Designing an antibody Fv against a Pseudomonas DUF3892 domain-containing protein

The antibody covers a patch of strands and loops on its target, a DUF3892 domain-containing protein from Pseudomonas. This surface mixes exposed leucine and isoleucine side chains with polar and charged groups. All structures here are computed, and each change in binding reflects how a predictive model rates the variant's interface, not a measurement.

Target sequence: MRVKRTLETDQFEAQSDLGKIYTIIEETQQTGSTSKGTTEWEDGAKSYRIVDNGYANRLSETTFHNSRTGETLIRSLRD

Starting Fv: VH: QVQLVQSGAEVKKPGASVKVSCKAFGYNFLFSVIHWVRQAPGQGLEWVGWIVIIDGATNYAQKFQGRVTMTRDTSISTAYMELSRLRSDDTAVYYCARIGSGPVGLSIWGQGTMVTVSS VL: DIQMTQSPSSVSASVGDRVTIACRASESIGDELNWYQQRPGKAPQLLIYAADNLASGVPSRFSGSGSGTDFTLTINSLQPEDFATYYCQQSDPFRSTFGGGTKLEIK

A model of the two together, with the target as the first chain:
Amino acid sequence: MRVKRTLETDQFEAQSDLGKIYTIIEETQQTGSTSKGTTEWEDGAKSYRIVDNGYANRLSETTFHNSRTGETLIRSLRD
Amino acid sequence: QVQLVQSGAEVKKPGASVKVSCKAFGYNFLFSVIHWVRQAPGQGLEWVGWIVIIDGATNYAQKFQGRVTMTRDTSISTAYMELSRLRSDDTAVYYCARIGSGPVGLSIWGQGTMVTVSS
Amino acid sequence: DIQMTQSPSSVSASVGDRVTIACRASESIGDELNWYQQRPGKAPQLLIYAADNLASGVPSRFSGSGSGTDFTLTINSLQPEDFATYYCQQSDPFRSTFGGGTKLEIK
């Protein structure tokens, strides 16, 4: 049996050139296969939602493009 | 004032390479994606590719895969585009451009660099 | 790569006319479409971003519309300074592609 779900798999901040901070939520599509009463999940496509600002395109490990505003956003480093 | 200033005109023979520079002023260079766009005489605009400045990731138009290399030197706020195995149909003005802060529609363009490829 | 097809390739018009330029994408691009104006000997300048938003300083006689695959730039009362070449561009940075251009000439 195959089932699908979307999980929020990460959350981080990213900053525009002018210093505005956005919260980005990584959403991962997963496909589950159920066998012997156990579901095994595989990760699929990722999308990046900007809280209160639509979706971003990921350009690289560090850099996102806000398609509604056109801003370049740099992911904040984690400690 | 935000601006992009490009290196001067170049004349090359077929088979050579050219490296065009694009120096950024007036903003934090690390927060940019530099696009390269060319325009042959009397022709339209053709996207060549982009480079993400902070980490150096690149994306090239399929037509230029294998012949173009985009790099940057963050210590002097400069991006580069190198095109190899030049042909006469590579004759064009080469522009660097960035998406300005805020909406993607606020673009900032360099003045263009004429590259002439002739025998 | 996405193909961007502009029509017409050129247009002759008079000051005061209304001009419409079309741009078609080979697959859906949502509203990720920019319009540029290029005057002879100059770098392009942004007119419209995200299909229908005027860039800073662009006169209100310019407007954009469309979504998906079919987009339109309209100039509602042509002025002498509007005689230039216009380009559409898919604004998706992964697959950025320009249309072939539309040259707007004075009749």
């Amino acid at each position: 049996m195959r089932v699908k779900r979307t999980l929020e798999t990460d959350q981080f901040e990213a900053q525009s050139d002018l210093g505005k901070i956005y919260t980005i939520i990584e959403e991962t599509q997963q496909t589950g296969s159920t066998s012997k009463g156990t579901t095994e999940w595989e990760d699929g496509a990722k999308s990046y939602r900007i809280v209160d600002n639509g979706y971003a395109n990921r350009l690289s490990e560090t850099t996102f493009h806000n398609s509604r505003t056109g801003e370049t956003l740099i992911r904040s480093l984690r400690d | 004032q935000v601006q992009l200033v490009q290196s001067g005109a170049e004349v090359k023979k077929p088979g050579a390479s050219v490296k065009v520079s694009c120096k950024a002023f007036g903003y934090n260079f690390l927060f940019s994606v530099i696009h390269w766009v060319r325009q042959a005489p009397g022709q339209g605009l053709e996207w060549v590719g982009w480079i993400v400045i902070i980490d150096g990731a690149t994306n090239y138009a399929q037509k230029f895969q294998g012949r173009v290399t985009m790099t940057r030197d963050t210590s002097i706020s400069t991006a580069y585009m190198e095109l190899s195995r030049l042909r006469s149909d590579d004759t064009a003005v080469y522009y660097c451009a960035r998406i300005g802060s805020g909406p993607v529609g606020l673009s900032i363009w360099g003045q263009g660099t004429m590259v002439t490829v002739s025998s | 790569d996405i193909q961007m097809t502009q029509s017409p390739s050129s247009v002759s018009a008079s000051v005061g006319d209304r001009v419409t330029i079309a741009c078609r994408a080979s697959e859906s691009i949502g509203d990720e479409l920019n319009w540029y104006q290029q005057r002879p000997g100059k770098a392009p300048q942004l007119l419209i971003y995200a299909a229908d938003n005027l860039a800073s300083g662009v006169p209100s006689r310019f407007s954009g519309s469309g979504s998906g695959t079919d987009f339109t730039l309209t100039i509602n009362s042509l002025q002498p300074e509007d005689f230039a070449t216009y380009y559409c561009q898919q604004s998706d940075p992964f697959r950025s592609t320009f249309g072939g251009g539309t040259k707007l000439e004075i009749k």

Antibody residues carry H: or L: for the heavy or light chain, and target residues have no prefix. Numbering runs sequentially along each chain.

At the start, H:F31 in CDR-H1 lies against Q15, S16, D17 and I74. In CDR-H2, H:W50 and H:V52 cover L59, H:I54 meets I74, and H:D55 hydrogen bonds to S60 and T62. CDR-H3 holds D17 through a salt bridge from H:R98 and a hydrogen bond from H:S101. In the light chain, L:E32 touches S67, while L:P93 and L:F94 share the surface formed by N57, L59 and H65.

Candidate 1 carries H:F31H + H:P103A, and the complex is predicted to be more tightly bound than the start. Histidine keeps a flat ring against S16, D17 and I74, but unlike phenylalanine it has polar ring atoms, and it hydrogen bonds to the backbone of Q15, D17 and T72. In CDR-H3, H:A103 only grazes G70, where proline grazed both T69 and G70. L:P93 loses its contact with H65. The new hydrogen bonds may help, as may the freer backbone of alanine, but neither substitution can be credited alone. This design becomes the running best.

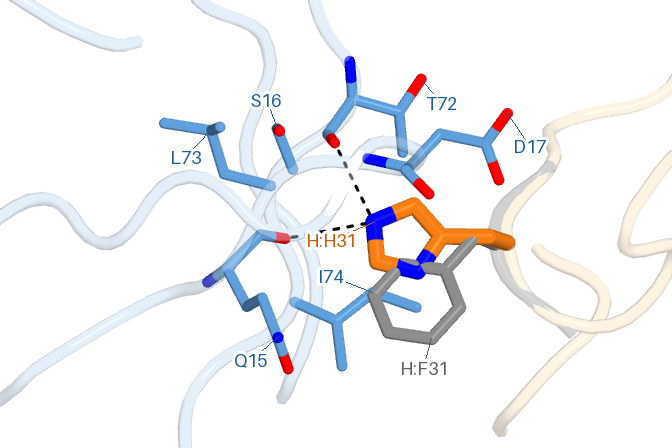
H:F31H is shown with the old side chain in gray, the new one in orange, and target residues including Q15, D17, T72 and I74 in blue. In every panel, a dashed line is a polar contact in that particular model; the text goes by what most predictions agree on, which may be fewer bonds.

Candidate 2 applies H:H31R alone and yields a looser predicted binder. Arginine keeps the backbone hydrogen bond to Q15 and rests against Q15 and I74, but gives up the contacts with S16, D17 and T72. H:V104 gains contact with G70. A long, flexible, charged side chain probably fits this site less well than the compact histidine, which stays.

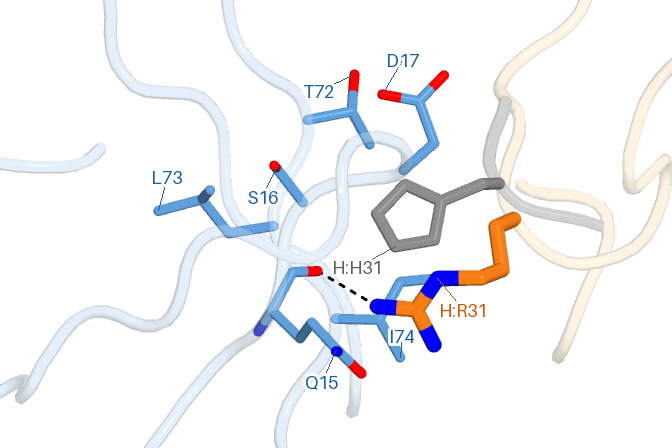
H:H31R is shown beside Q15, S16, D17, T72 and I74.

For candidate 3, H:H31F + H:G105A, the predicted change in binding is a decrease. Phenylalanine resumes its original packing without the histidine's hydrogen bonds, and L:P93 loses L59. Neither glycine nor alanine at H:105 holds a steady contact with the target, so any effect there is presumably through the shape of CDR-H3. Either substitution could be responsible, and neither is kept.

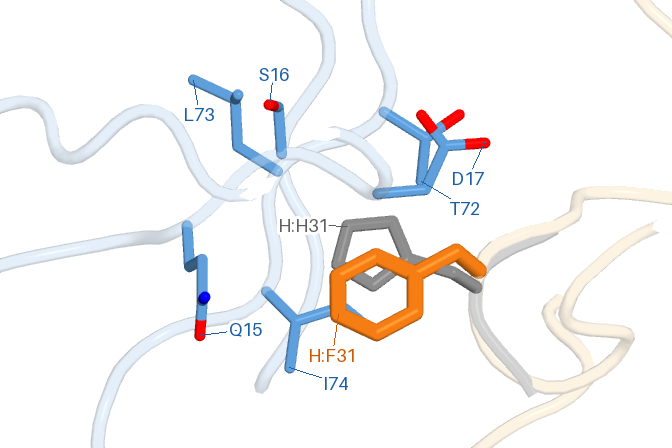
H:H31F is shown beside Q15, S16, D17 and I74.

With H:V104P, candidate 4, the modelled complex seems more tightly bound. Valine only brushes H65, S67 and G70, whereas proline settles against S67 and T69. The neighboring H:A103 gains a backbone-to-backbone hydrogen bond with T69, while H:S101 adds packing against L18 and H:H31 against Q15. Proline restricts backbone rotation, so it plausibly holds CDR-H3 in a shape that matches this target loop. The candidate becomes the running best.

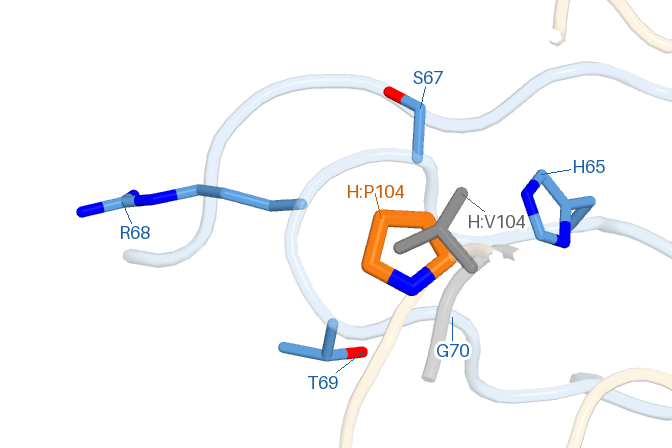
H:V104P is shown with H65, S67, R68, T69 and G70.

Candidate 5 applies H:I34M + L:P93I and yields a tighter predicted binder. In CDR-L3, proline touches N57 and L59, and isoleucine keeps both while also reaching H65. Its larger nonpolar side chain seems well suited to covering this strand surface. H:34 has no lasting target contact before or after, and H:G102 gains a backbone hydrogen bond with T69. The visible packing gain is at L:93, but an indirect contribution from methionine cannot be excluded. Both substitutions join the running best.

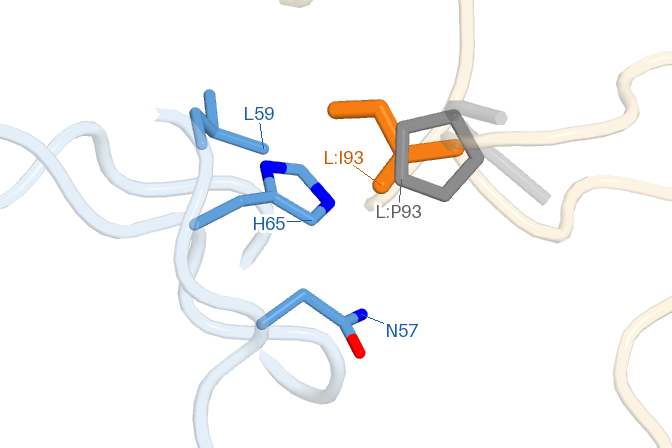
L:P93I is shown with N57, L59 and H65.

For candidate 6, H:A57L + L:I93Q, predicted binding falls sharply. The antibody cannot be placed reliably on the target, so only the old contacts offer clues. H:A57 in CDR-H2 just reaches L59 and S60, where leucine may be too bulky. Glutamine puts a polar amide where L:I93 covers N57, L59 and H65. Either could disturb the packing around L59, and the running best stands.

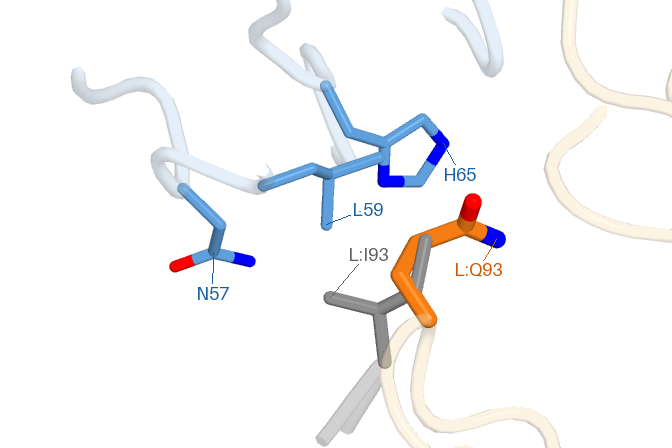
L:I93Q is shown with N57, L59 and H65.

With H:S101R + H:P104E, candidate 7, the modelled complex seems much more loosely bound. Arginine replaces the serine's hydrogen bond to D17 with salt bridges to D17 and E71, and still touches L18. Glutamate lies against S67 and R68, where the running best's proline meets R68. However, H:R98 loses its own salt bridge to D17, and H:A103 loses its backbone bond to T69. The arginines may compete for D17 while the loop loosens without proline, so new salt bridges must be weighed against what they displace. The pair is dropped.

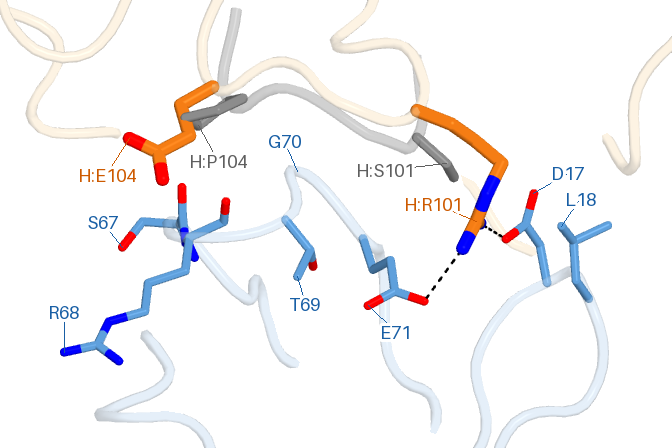
H:S101R + H:P104E is shown with D17, L18, S67, R68, T69 and E71.

Candidate 8 applies H:H31A + H:S32P and yields a far looser predicted binder. Alanine loses the histidine's hydrogen bonds and merely skims T72 and I74, and proline loses the serine's faint contact with T72. In CDR-H3, H:P104 gains contact with T69, but the bonds from H:S101 to D17 and H:G102 to T69 disappear. Removing the ring while constraining the adjacent backbone may shift how the heavy chain sits. Neither substitution is retained.

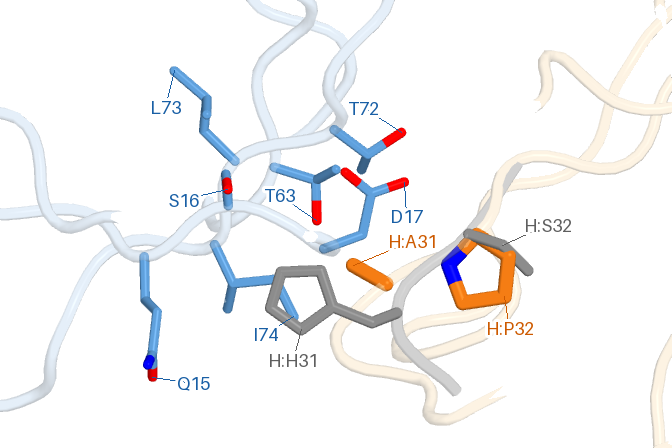
H:H31A + H:S32P is shown near Q15, D17, T63, T72 and I74.

For candidate 9, H:W50Y + H:R98Y, the computed binding decreases. Tyrosine at H:50 still covers L59 and adds a hydrogen bond to its backbone. Tyrosine at H:98 has no positive charge to pair with D17 and makes no steady contact. H:S101 also loses L18, and H:G102 and H:A103 lose their bonds to T69. The losses cluster in CDR-H3, which suggests, without proving, that removing arginine is the costly part. The running best is unchanged.

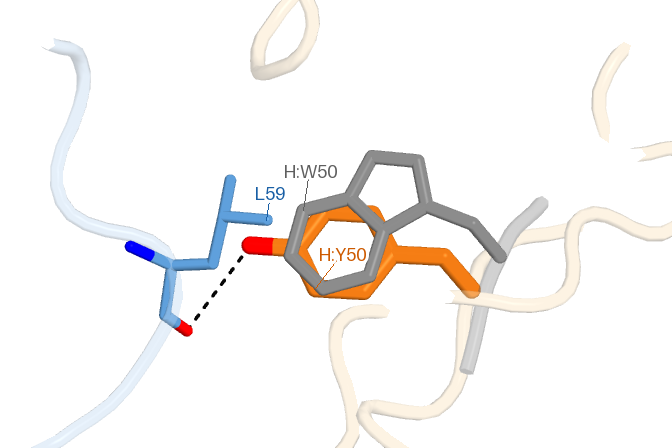
H:W50Y is shown beside L59.

With H:H31L + H:I99L, candidate 10, the complex is expected to be more loosely bound. Leucine at H:31 touches D17 and I74, but its side chain cannot hydrogen bond. At H:99 in CDR-H3, isoleucine covers H65 and G70, whereas the differently branched leucine keeps only H65. H:P104 picks up S67, which apparently does not offset the reduced contact at the substituted positions. This pair is set aside.

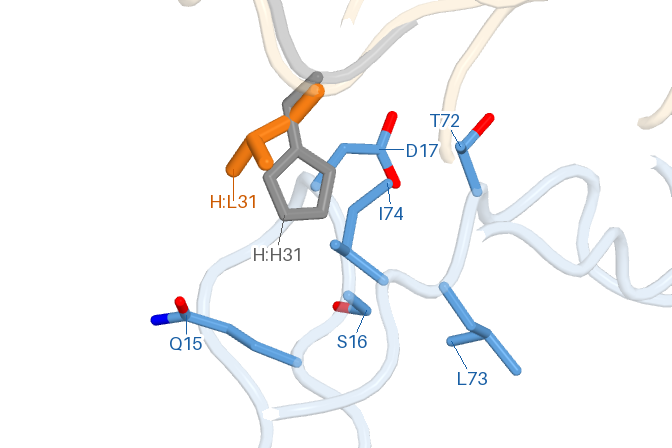
H:H31L is shown near Q15, D17, T72 and I74.

Candidate 11 applies H:A57R + H:G102S and yields a much looser predicted binder, with no dependable bound arrangement to inspect. Arginine brings bulk and charge to the edge of L59 and S60, where alanine makes only light contact. Serine replaces a glycine whose backbone bonds to T69. As in candidate 6, a large loss accompanies a bigger residue at H:57, so crowding is plausible, though each case includes another substitution. Neither change is kept.

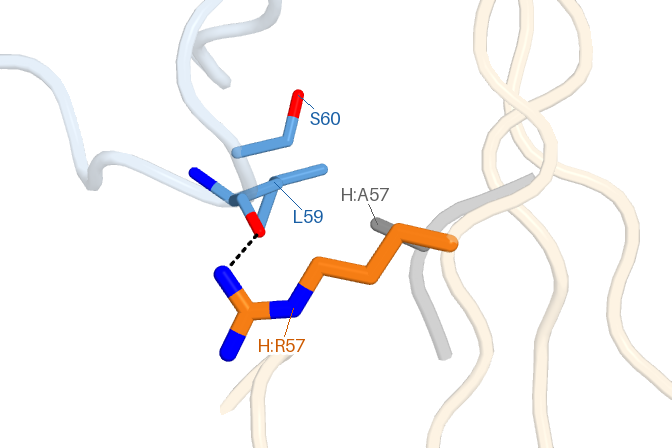
H:A57R is shown beside L59 and S60.

For candidate 12, H:H31Y + H:W50V, the predicted change is a large decrease in binding. The modelled placement is too uncertain to give new contacts. Valine offers much less surface than the tryptophan that covers L59, and tyrosine is larger than the histidine nestled against Q15, S16, D17, T72 and I74. Uncovering L59 is a reasonable explanation, but a poor fit at H:31 is also possible. The running best stays.

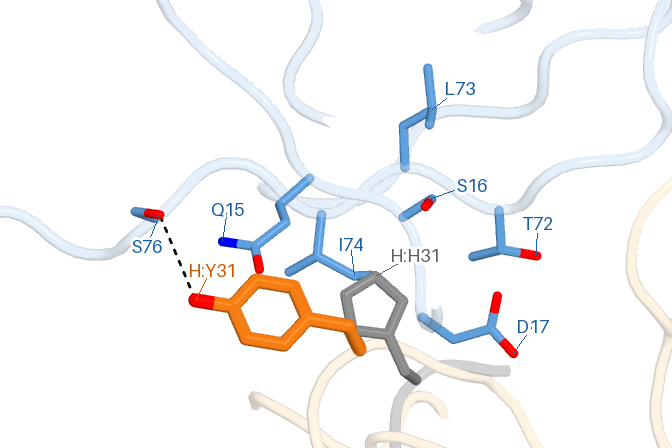
H:H31Y is shown with Q15, D17, T72, I74 and S76.

With H:H31A + H:I54N, candidate 13, the modelled complex seems about as tightly bound as the running best. Alanine loses the histidine's hydrogen bonds but rests against D17 and I74. Asparagine keeps the isoleucine's contact with I74 and adds a hydrogen bond to T62, while H:D55 gains packing against T62 and H:P104 against S67. These gains may compensate, or histidine may matter less than its contacts suggest. The result also casts suspicion on the proline in candidate 8. The pair is not adopted.

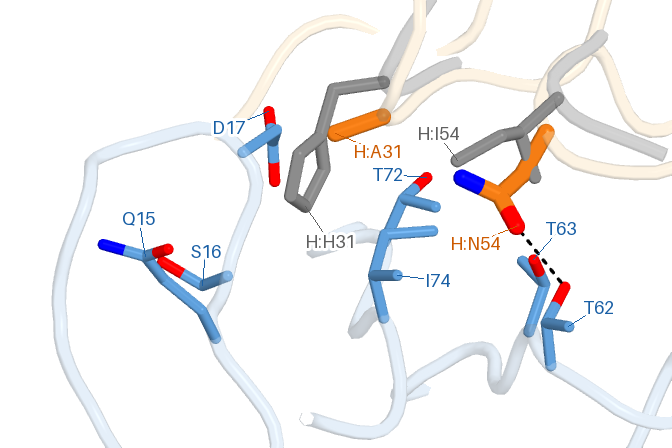
H:H31A + H:I54N is shown with D17, T62, T72 and I74.

Candidate 14 applies H:I54M + H:G102L and yields a binder predicted to be roughly equivalent to the running best. The flexible methionine reaches T62 as well as I74. Leucine loses the glycine's backbone bond and only grazes T69, while H:P104 gains packing against T69 and H:D55 against T62. Added packing may balance the lost bond, and glycine at H:102 appears replaceable in this setting. The running best remains.

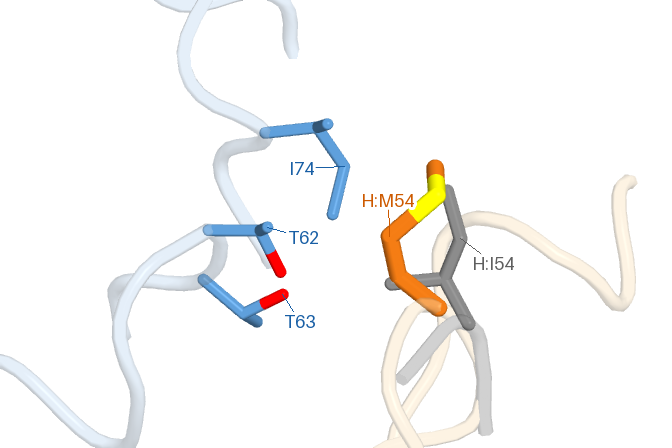
H:I54M is shown beside T62, T63 and I74.

For candidate 15, H:H31F alone, predicted binding is essentially unchanged. Phenylalanine lies against Q15, D17 and I74 with none of the histidine's backbone hydrogen bonds, and H:P104 gains S67. Those bonds therefore seem dispensable in this background, perhaps because polar groups must give up bonds to water to form them. This cautions against attributing the outcomes of candidates 1 and 3 to H:31 alone. Histidine is retained.

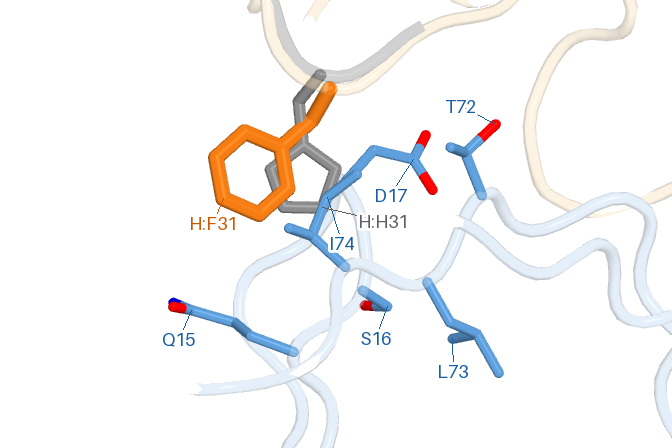
H:H31F is shown with Q15, D17, T72 and I74.

With H:H31F + H:A103Q, candidate 16, the complex is predicted to be about as tightly bound as the running best. Phenylalanine again packs without hydrogen bonding, here against Q15, S16, D17 and I74. Glutamine preserves the alanine's bond to T69, which makes sense for an interaction between backbones, and H:P104 also meets T69. Compared with candidate 15, the longer side chain adds no evident benefit or cost. Neither substitution is carried forward.

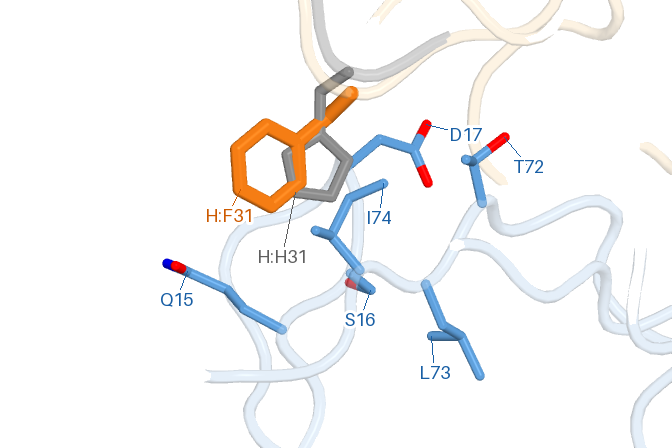
H:H31F is shown near Q15, S16, D17 and I74.

Candidate 17 applies H:W50M + H:P104W and yields a far looser predicted binder, whose position on the target is unresolved. Methionine removes the broad aromatic face over L59, echoing candidate 12. Tryptophan replaces the compact proline beside R68, adding bulk and releasing a backbone constraint. Both could plausibly do harm, and the pair is discarded.

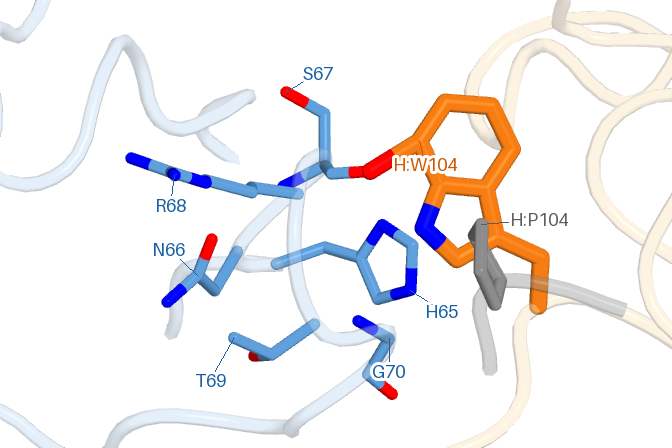
H:P104W is shown with H65, S67, R68, T69 and G70.

For candidate 18, H:D55Y + H:I99L, the computed binding drops steeply, and no trustworthy arrangement emerges. The short aspartate hydrogen bonds to S60 and T62, a geometry that a bulky tyrosine is unlikely to reproduce. Leucine alters the side chain covering H65 and G70. Because H:I99L also appears in the milder loss of candidate 10, tyrosine is the stronger suspect, although it is not tested alone. Neither is kept.

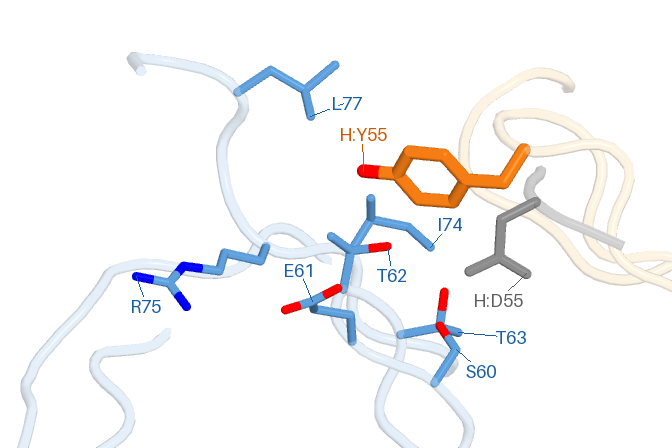
H:D55Y is shown with S60, E61, T62, T63 and I74.

The best design overall is candidate 5, which carries H:F31H + H:I34M + H:P103A + H:V104P + L:P93I. It is predicted to bind far better than the start, and its interface is modelled with confidence.

Final Fv: VH: QVQLVQSGAEVKKPGASVKVSCKAFGYNFLHSVMHWVRQAPGQGLEWVGWIVIIDGATNYAQKFQGRVTMTRDTSISTAYMELSRLRSDDTAVYYCARIGSGAPGLSIWGQGTMVTVSS VL: DIQMTQSPSSVSASVGDRVTIACRASESIGDELNWYQQRPGKAPQLLIYAADNLASGVPSRFSGSGSGTDFTLTINSLQPEDFATYYCQQSDIFRSTFGGGTKLEIK

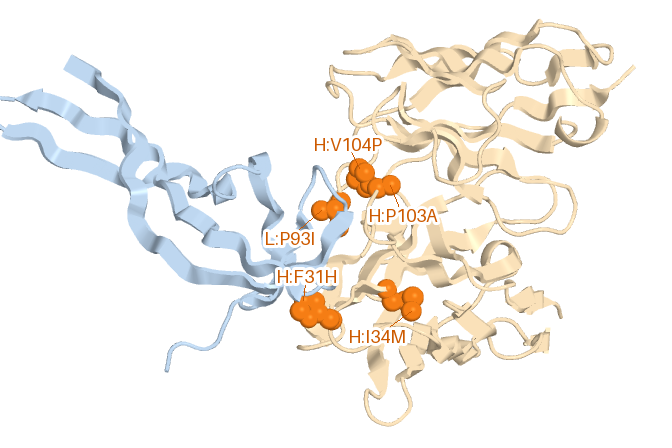
The whole final complex is shown with the target in pale blue, the binder in pale orange, and side chains that differ from the start as orange spheres.

On this target, the predictions favor a binder that surrounds L59 with nonpolar surface: a broad aromatic ring at H:50, supported by H:V52, L:I93 and L:F94, with H:I99 covering nearby H65 and G70. Around that patch they favor matched polar groups, with H:D55 bonding to S60 and T62, and H:R98 and H:S101 holding D17. L:E32 adds a hydrogen bond to Y55, though its importance is untested.

Along the target loop from S67 to G70, backbone shape seems to matter most. Proline at H:104 is the only substitution that improves predicted binding when tried alone, and in the final design the backbones of H:G102 and H:A103 pair with T69. Near I74 there is more latitude. H:31 accepts histidine or phenylalanine about equally but disfavors arginine, and H:54 tolerates methionine or asparagine in the pairs tried.

The predictions argue against losing the aromatic ring at H:50 or the positive charge at H:98, adding bulk at H:55 or H:57, and making L:93 polar. They also discourage proline at H:32, leucine at H:99, a competing arginine at H:101, and glutamate or tryptophan at H:104. These warnings come from paired substitutions, so each marks a likely risk whose individual cost is unknown.